Q: The target is the molybdopterin synthase sulfur carrier subunit from Acidobacteriota: MRVRVLCFGMLRDVLGAEFKLDLPSGSSVARVIERCEERAPQLSTMWPRIAVAVNQAYVSRETGLVDGDEVALLPPVSGGAVSIV

The starting binder is a nanobody: EVQLVESGGGLVQPGGSLRLSCAASGRTSSILSMAWFRQAPGQEREFVAGIILVVSIKLYADSVRGRFTNSRDNSKNTLYLQMNSLRAEDTAVYYCAAIVTERYSYGVDEDDYDYWGQGTLVTVSS

Predicted starting complex, target first:
């Protein structure tokens, strides 16, 4: 199956703003994170702090994916003076 | 080709409330994010509240979180800012802004914004 990954904030500069991943059928959000960690191992301590949205809804890493899903990776906003709600 | 018009500013006492409106017109289907910024006299313009439409997430400056609520009426292309528990330091010109070009920006940097309204004045004074 293939999903679209949307990268916000500093992740845009490291991974690119948007790309597609081919995943085994039945893969979860955790597999997407794993693939992104492999591409950017320098961010290994960041990944636990990243919120994830699938098709515009916040989800857990156990959430299953289907072909065509949009997976948004939402790091903390830098500077600390602004909050995501 | 996007026009933004703010309204709803005025004079209010501390602790009071106001609701700002920003009406968007033109090529509104191209809008990726909308936000409110404000500028007090002698200060840099600062981010207040935003919404990223592609993921339906909201952001707030910490100074307004819990007091201000950003919302959007898609059928009217209107962005609202409900401002409660107003303080003197909230006195500023409030600007509506829209991003149409920079995908997946959080929109906290004013330089990411392509279109701006003329502003509406909010004065919080006893």
């Amino acid at each position: 199956m293939r999903v679209r990954v949307l990268c916000f904030g500093m992740l845009r500069d490291v991974l690119g703003a948007e790309f597609k991943l081919d995943l085994p059928s039945g893969s979860s959000v955790a597999r997407v994170i794993e693939r992104c960690e492999e591409r950017a191992p320098q961010l290994s301590t960041m990944w636990p702090r990243i919120a994830v949205a699938v098709n515009q809804a916040y989800v857990s890493r156990e959430t299953g994916l289907v072909d065509g899903d949009e997976v948004a990776l939402l790091p903390p906003v830098s500077g600390g003076a602004v909050s995501i709600v | 080709e996007v026009q933004l018009v703010e309204s709803g500013g005025g004079l209010v006492q501390p602790g009071g409330s106001l609701r700002l409106s920003c009406a968007a017109s033109g090529r509104t289907s191209s809008i990726l994010s909308m936000a409110w910024f404000r500028q007090a006299p002698g200060q840099e313009r600062e981010f207040v509240a935003g919404i990223i439409l592609v993921v339906s997430i909201k952001l707030y400056a910490d100074s307004v979180r819990g007091r201000f609520t950003n919302s959007r009426d898609n059928s009217k292309n209107t962005l609202y800012l409900q401002m409660n528990s107003l303080r003197a330091e909230d006195t500023a010109v409030y600007y509506c802004a829209a991003i149409v070009t920079e995908r997946y920006s959080y929109g906290v940097d004013e330089d990411d914004y392509d279109y701006w309204g003329q502003g509406t004045l909010v004065t919080v004074s006893s």

Where is the site?

A: It spans target strand residues including Leu6, Phe8, Glu18 and Leu74, helical Arg12, and the tail through Val85. Numbering is sequential along each chain, not by an antibody scheme. All structures and outcomes here are computed predictions, not measurements.

Q: The first trial makes Val55Leu, Ser56Gln and Leu59Pro in the binder's CDR2. The start has no reliable docking, so their old contacts are unknown. Is this a stronger or weaker candidate?

A: Weaker, the prediction suggests. The placement stays uncertain, so contacts cannot explain why.

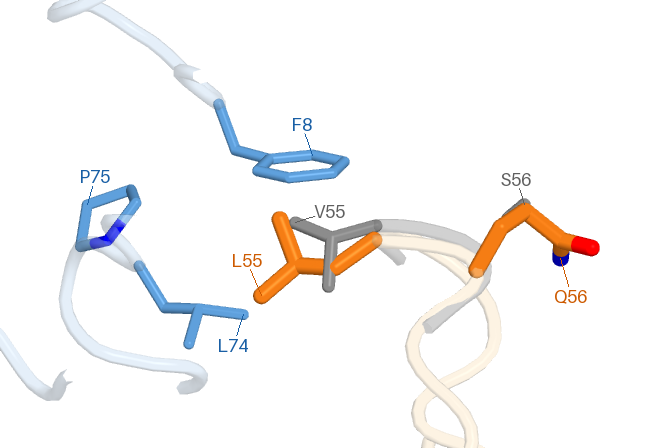
Val55Leu and Ser56Gln near target Phe8, Leu74 and Pro75, with the old binder overlaid on the new pose (old side chains gray, new orange, target blue). Throughout, dashed lines are the polar contacts of just the one model drawn; the discussion ignores those that don't recur across predictions.

Q: Do Lys58Gly and Leu59Phe, with Val108Ala in CDR3, all lacking known contacts, retain, exceed or fall short of the start's binding?

A: They fall short in the model, again without a dependable placement.

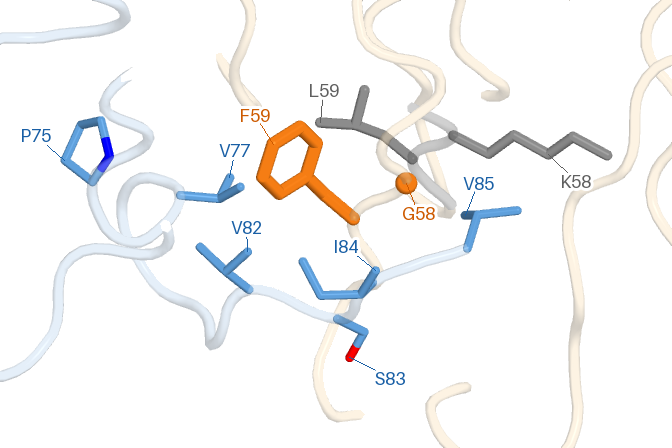
Leu59Phe and Lys58Gly near target Val77, Val82, Ile84 and Val85.

Q: Does Tyr106Lys, at another CDR3 position without known partners, compromise binding?

A: Yes, it is predicted to. The mutation trades a ring for a positive charge, but no trustworthy complex shows why that matters.

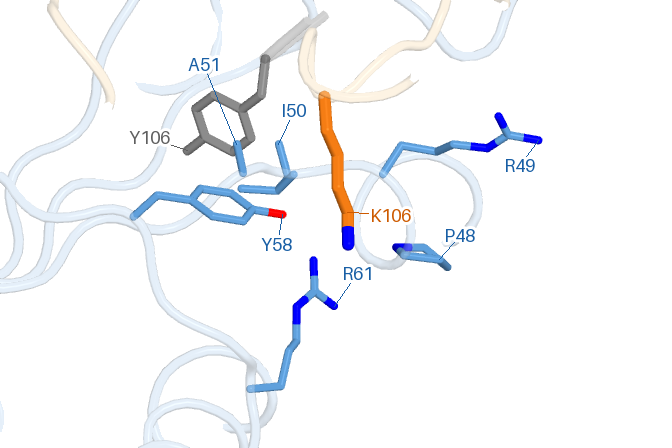
Tyr106Lys near target Arg49, Ile50 and Tyr58, with the old binder overlaid.

Q: Is Val55Gly with Tyr106Phe, on that same unplaced start, bad news?

A: Yes, predicted binding suffers. Docking remains unresolved, and neither mutation can be singled out.

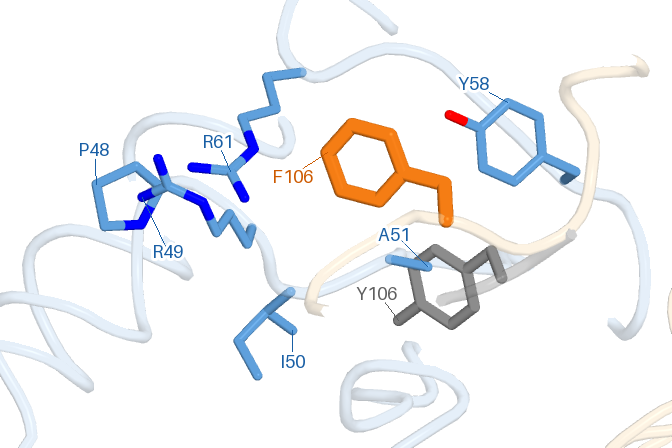
Tyr106Phe near target Arg49, Ile50 and Tyr58, with the old binder overlaid.

Q: Val54Arg and Ile57Val change two more CDR2 residues with no established contacts. Is this a stronger binder?

A: Yes, it is predicted to be stronger and becomes the running best. A credible complex emerges: binder Arg54 forms salt bridges with target Glu18 and Glu70, rests against Leu6 and makes a backbone hydrogen bond to Gln56, while Val57 meets Leu74. Pairing with two acids plausibly outweighs the like charge of nearby target Arg4, though the mutations are not separated.

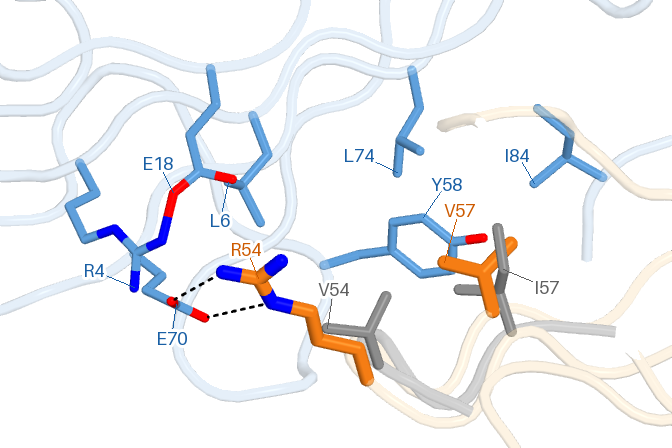
Val54Arg and Ile57Val with target Arg4, Leu6, Glu18, Glu70 and Leu74.

Q: Binder Val55 now touches target Phe8 and Ala72, and Leu59 touches Val82. Binder Tyr104 lies against Arg12 and Ala17, hydrogen-bonds to Glu18 and pairs backbones with Gly9. With Val55Pro, Leu59Tyr and Tyr104Ser, would binding suffer?

A: Yes, severely in the prediction, and the defined placement vanishes. Proline may distort CDR2, but three contact positions change at once.

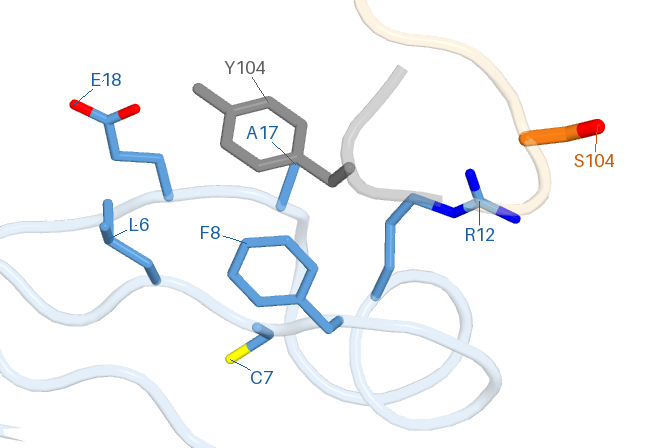
Tyr104Ser overlaid on the earlier pose, near target Phe8, Arg12, Ala17 and Glu18.

Q: Binder Tyr106 sits against target Phe8, Leu74, Val77 and Ile84 and hydrogen-bonds to Pro75's backbone. Is Tyr106Met a stronger or weaker candidate?

A: Far stronger, the model suggests, and it is carried forward. Met106 gives up the hydrogen bond but keeps those nonpolar partners and nestles against Pro75, while binder Tyr104 gains contact with Phe8. A flexible, oily chain probably fits this hydrophobic patch better than a rigid ring.

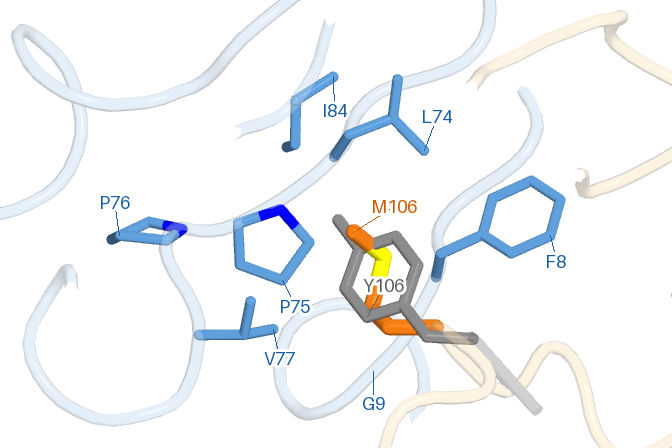
Tyr106Met among target Phe8, Leu74, Pro75, Val77 and Ile84.

Q: Binder Arg103 has a backbone hydrogen bond with target Arg12, and Ser105 grazes Phe8 and Arg12. Do Arg103Lys and Ser105Gly retain the running best's binding?

A: They fall far short in the prediction, leaving no reliable docking. Glycine might loosen CDR3, but its effect is not isolated.

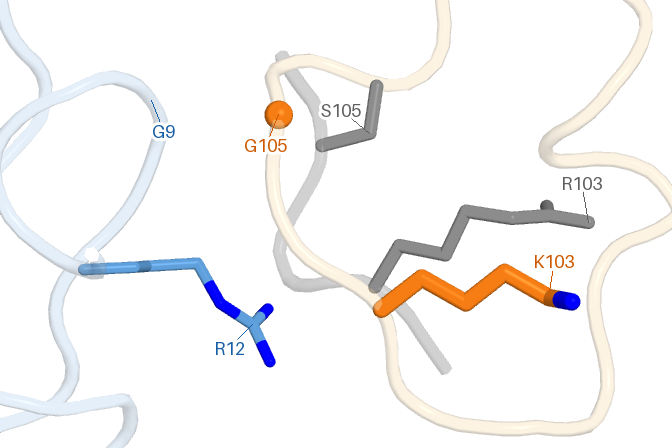
Arg103Lys and Ser105Gly near target Gly9 and Arg12.

Q: Binder Arg54 bridges target Glu18 and Glu70, and Ser56 leans on Gln56. Do Arg54Phe and Ser56Ile compromise binding?

A: Yes, heavily in the model. Phe54 reaches target Phe8 and keeps the backbone bond to Gln56, but has no salt bridges; Ile56 only brushes Gln56. Binder Val55, Arg65 and Arg103 also lose contacts with Ala72, Ser83 and Arg12, respectively. Lost charge pairing is a likely contributor.

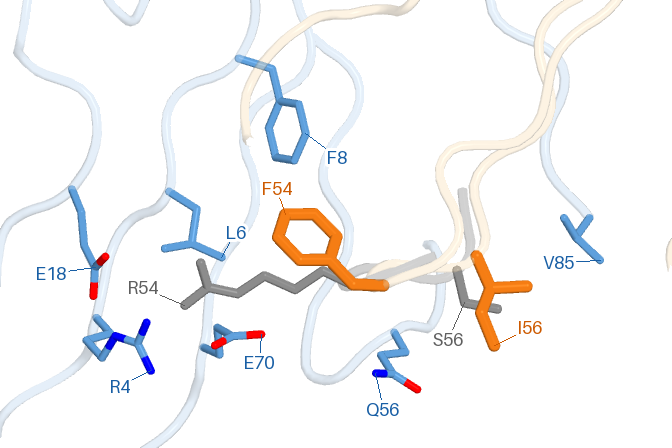
Arg54Phe and Ser56Ile with target Phe8, Glu18, Gln56 and Glu70.

Q: Binder Ser56 contacts target Gln56, Leu59 contacts Val82 and Ile84, and Ser105 skims Phe8 and Arg12. Are Ser56Thr, Leu59Ile and Ser105Ile bad news?

A: Yes, predicted binding drops sharply and the placement becomes uncertain. All three add branching next to the backbone, which could strain the loops.

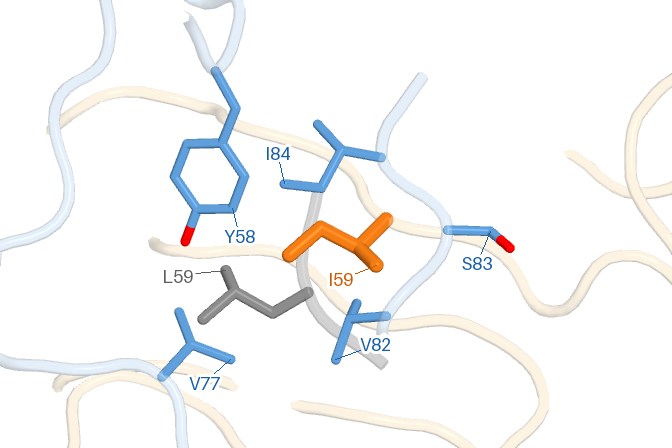
Leu59Ile near target Val77, Val82 and Ile84.

Q: Binder Leu53 makes glancing contact with target Gln56, and Lys58 pairs backbones with Val85. Do Leu53Tyr and Lys58Ile give a stronger binder?

A: No, a much weaker one is predicted. Tyr53 finds no lasting partner and Ile58 keeps the backbone bond, so the contacts hardly explain the size of the drop.

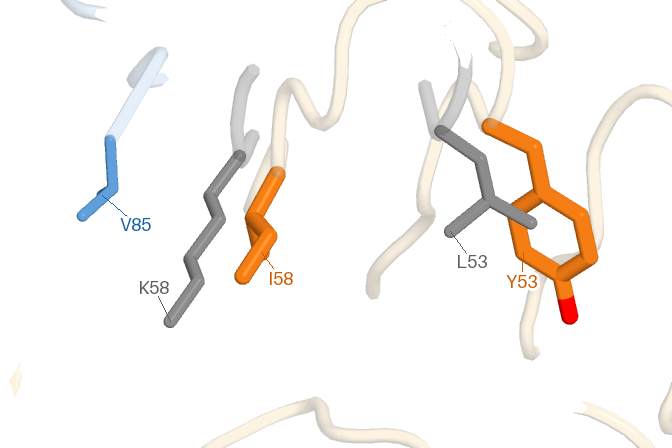
Lys58Ile and Leu53Tyr, shown with target Val85.

Q: Binder Val55 rests on target Phe8 and Ala72. With Val55Ile, would binding suffer?

A: No, it is expected to hold steady, and the running best keeps valine. Isoleucine touches the same partners, suggesting its extra carbon fits but adds little.

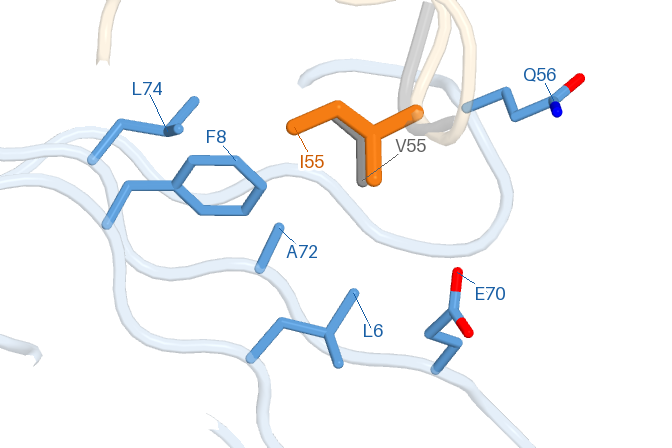
Val55Ile beside target Phe8 and Ala72.

Q: Binder Lys58 has its backbone bond to target Val85, and Val108 touches Val77 and Val82. Is Lys58Glu with Val108Pro stronger or weaker?

A: Far weaker, by prediction, with no dependable complex. The charge reversal, the proline's constraint on CDR3, or both could be responsible.

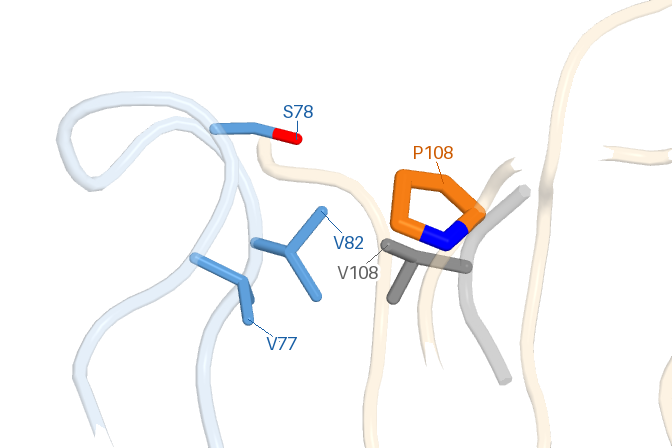
Val108Pro overlaid on the earlier pose, near target Val77, Ser78 and Val82.

Q: Binder Arg54 pairs with target Glu18 and Glu70, Lys58 with Val85's backbone, and Leu59 meets Val82 and Ile84. Do Arg54Ser, Lys58Arg and Leu59Ile retain binding?

A: They fall short in the model. Arg58 and Ile59 preserve their contacts, while Ser54 keeps only the backbone bond to Gln56. Elsewhere, binder Asp62 gains Val82 and Glu102 bridges to Arg12, but Val55 loses Ala72, Arg103 loses Arg12 and Met106 loses Val77. As with Phe54, the missing salt bridges at position 54 probably matter.

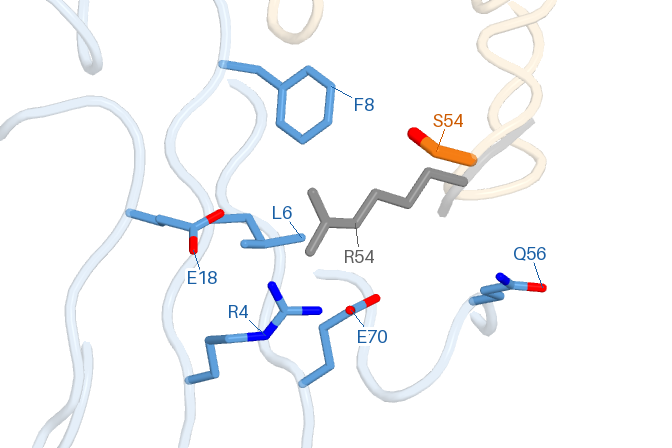
Arg54Ser near target Arg4, Glu18, Gln56 and Glu70.

Q: Binder Arg103 has its backbone bond with target Arg12. Binder Tyr104 touches Phe8, Arg12 and Ala17 and hydrogen-bonds to Glu18 and Gly9. Do Arg103Asp and Tyr104Gln compromise binding?

A: No, predicted binding roughly matches the running best, which stays unchanged. Asp103 keeps the backbone bond. Gln104 retains Phe8, Ala17 and Gly9 and hydrogen-bonds to the backbones of Cys7 and Ala17, while binder Glu102 bridges to Arg12. These polar gains may offset the lost ring contacts.

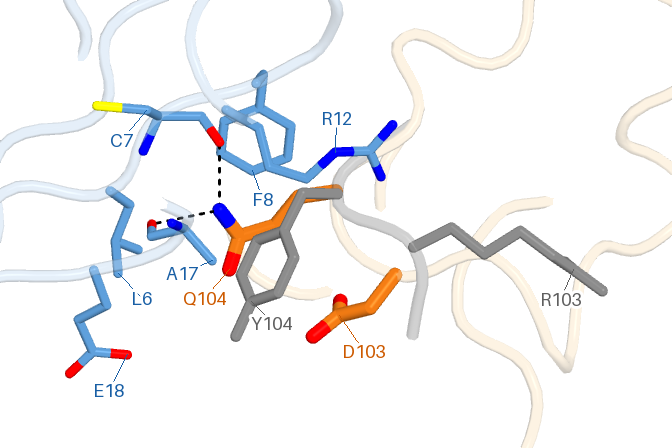
Tyr104Gln and Arg103Asp with target Cys7, Phe8, Arg12 and Ala17.

Q: Binder Ser33, in CDR1, and Glu102 have no consistent partners, and Tyr104 has the contacts just described. Are Ser33Asn, Glu102Asp and Tyr104Asn bad news?

A: No, predicted binding rises, and all three are kept. Asp102 forms a salt bridge with target Arg12. Asn104 hydrogen-bonds to the backbones of Cys7 and Ala17 and retains Phe8 and Gly9. Asn33 stays unengaged, and binder Val108 loses Val82. The shorter polar side chains may fit well here, but similar bonds brought no gain in the previous trial, and no mutation is isolated.

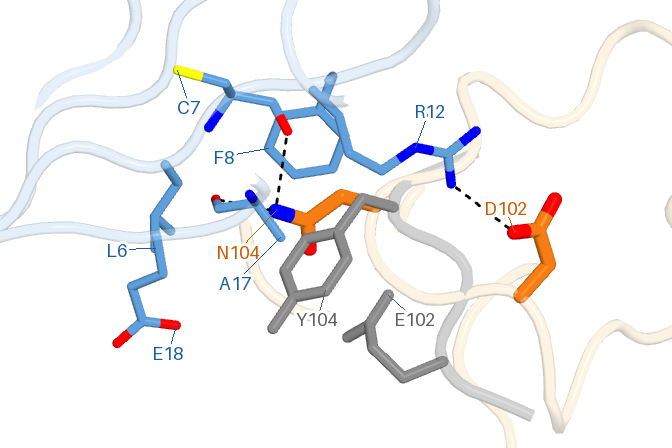
Tyr104Asn and Glu102Asp with target Cys7, Phe8, Arg12 and Ala17.

Q: Which design is best overall?

A: The one carrying Ser33Asn, Val54Arg, Ile57Val, Glu102Asp, Tyr104Asn and Tyr106Met, predicted to bind far better than the start through a well-defined interface: EVQLVESGGGLVQPGGSLRLSCAASGRTSSILNMAWFRQAPGQEREFVAGIILRVSVKLYADSVRGRFTNSRDNSKNTLYLQMNSLRAEDTAVYYCAAIVTDRNSMGVDEDDYDYWGQGTLVTVSS

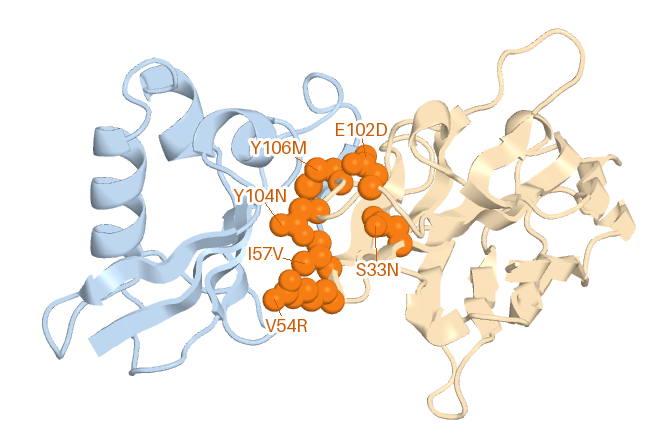
The final complex, target pale blue and binder pale orange, with side chains that differ from the start as orange spheres.

Q: What does this target want from a binder?

A: The predictions favor nonpolar side chains over its hydrophobic surface. Binder Met106, the clearest single gain, covers target Phe8, Leu74, Pro75, Val77 and Ile84. Valine or isoleucine suits binder position 55, with Val57, Leu59 and Val108 extending the coverage.

They also favor complementary charges, with binder Arg54 facing target Glu18 and Glu70, Asp102 facing Arg12, and Arg103 reaching Glu18. An amide at binder position 104 can engage the target's backbone, while binder Lys58, Tyr60 and Asp62 pair backbones with target Val85, Ser83 and Ala81.

The predictions disfavor combinations that remove Arg54, put proline or glycine in the contact loops, or replace Ser56 and Ser105 with branched residues, although those changes never appear alone.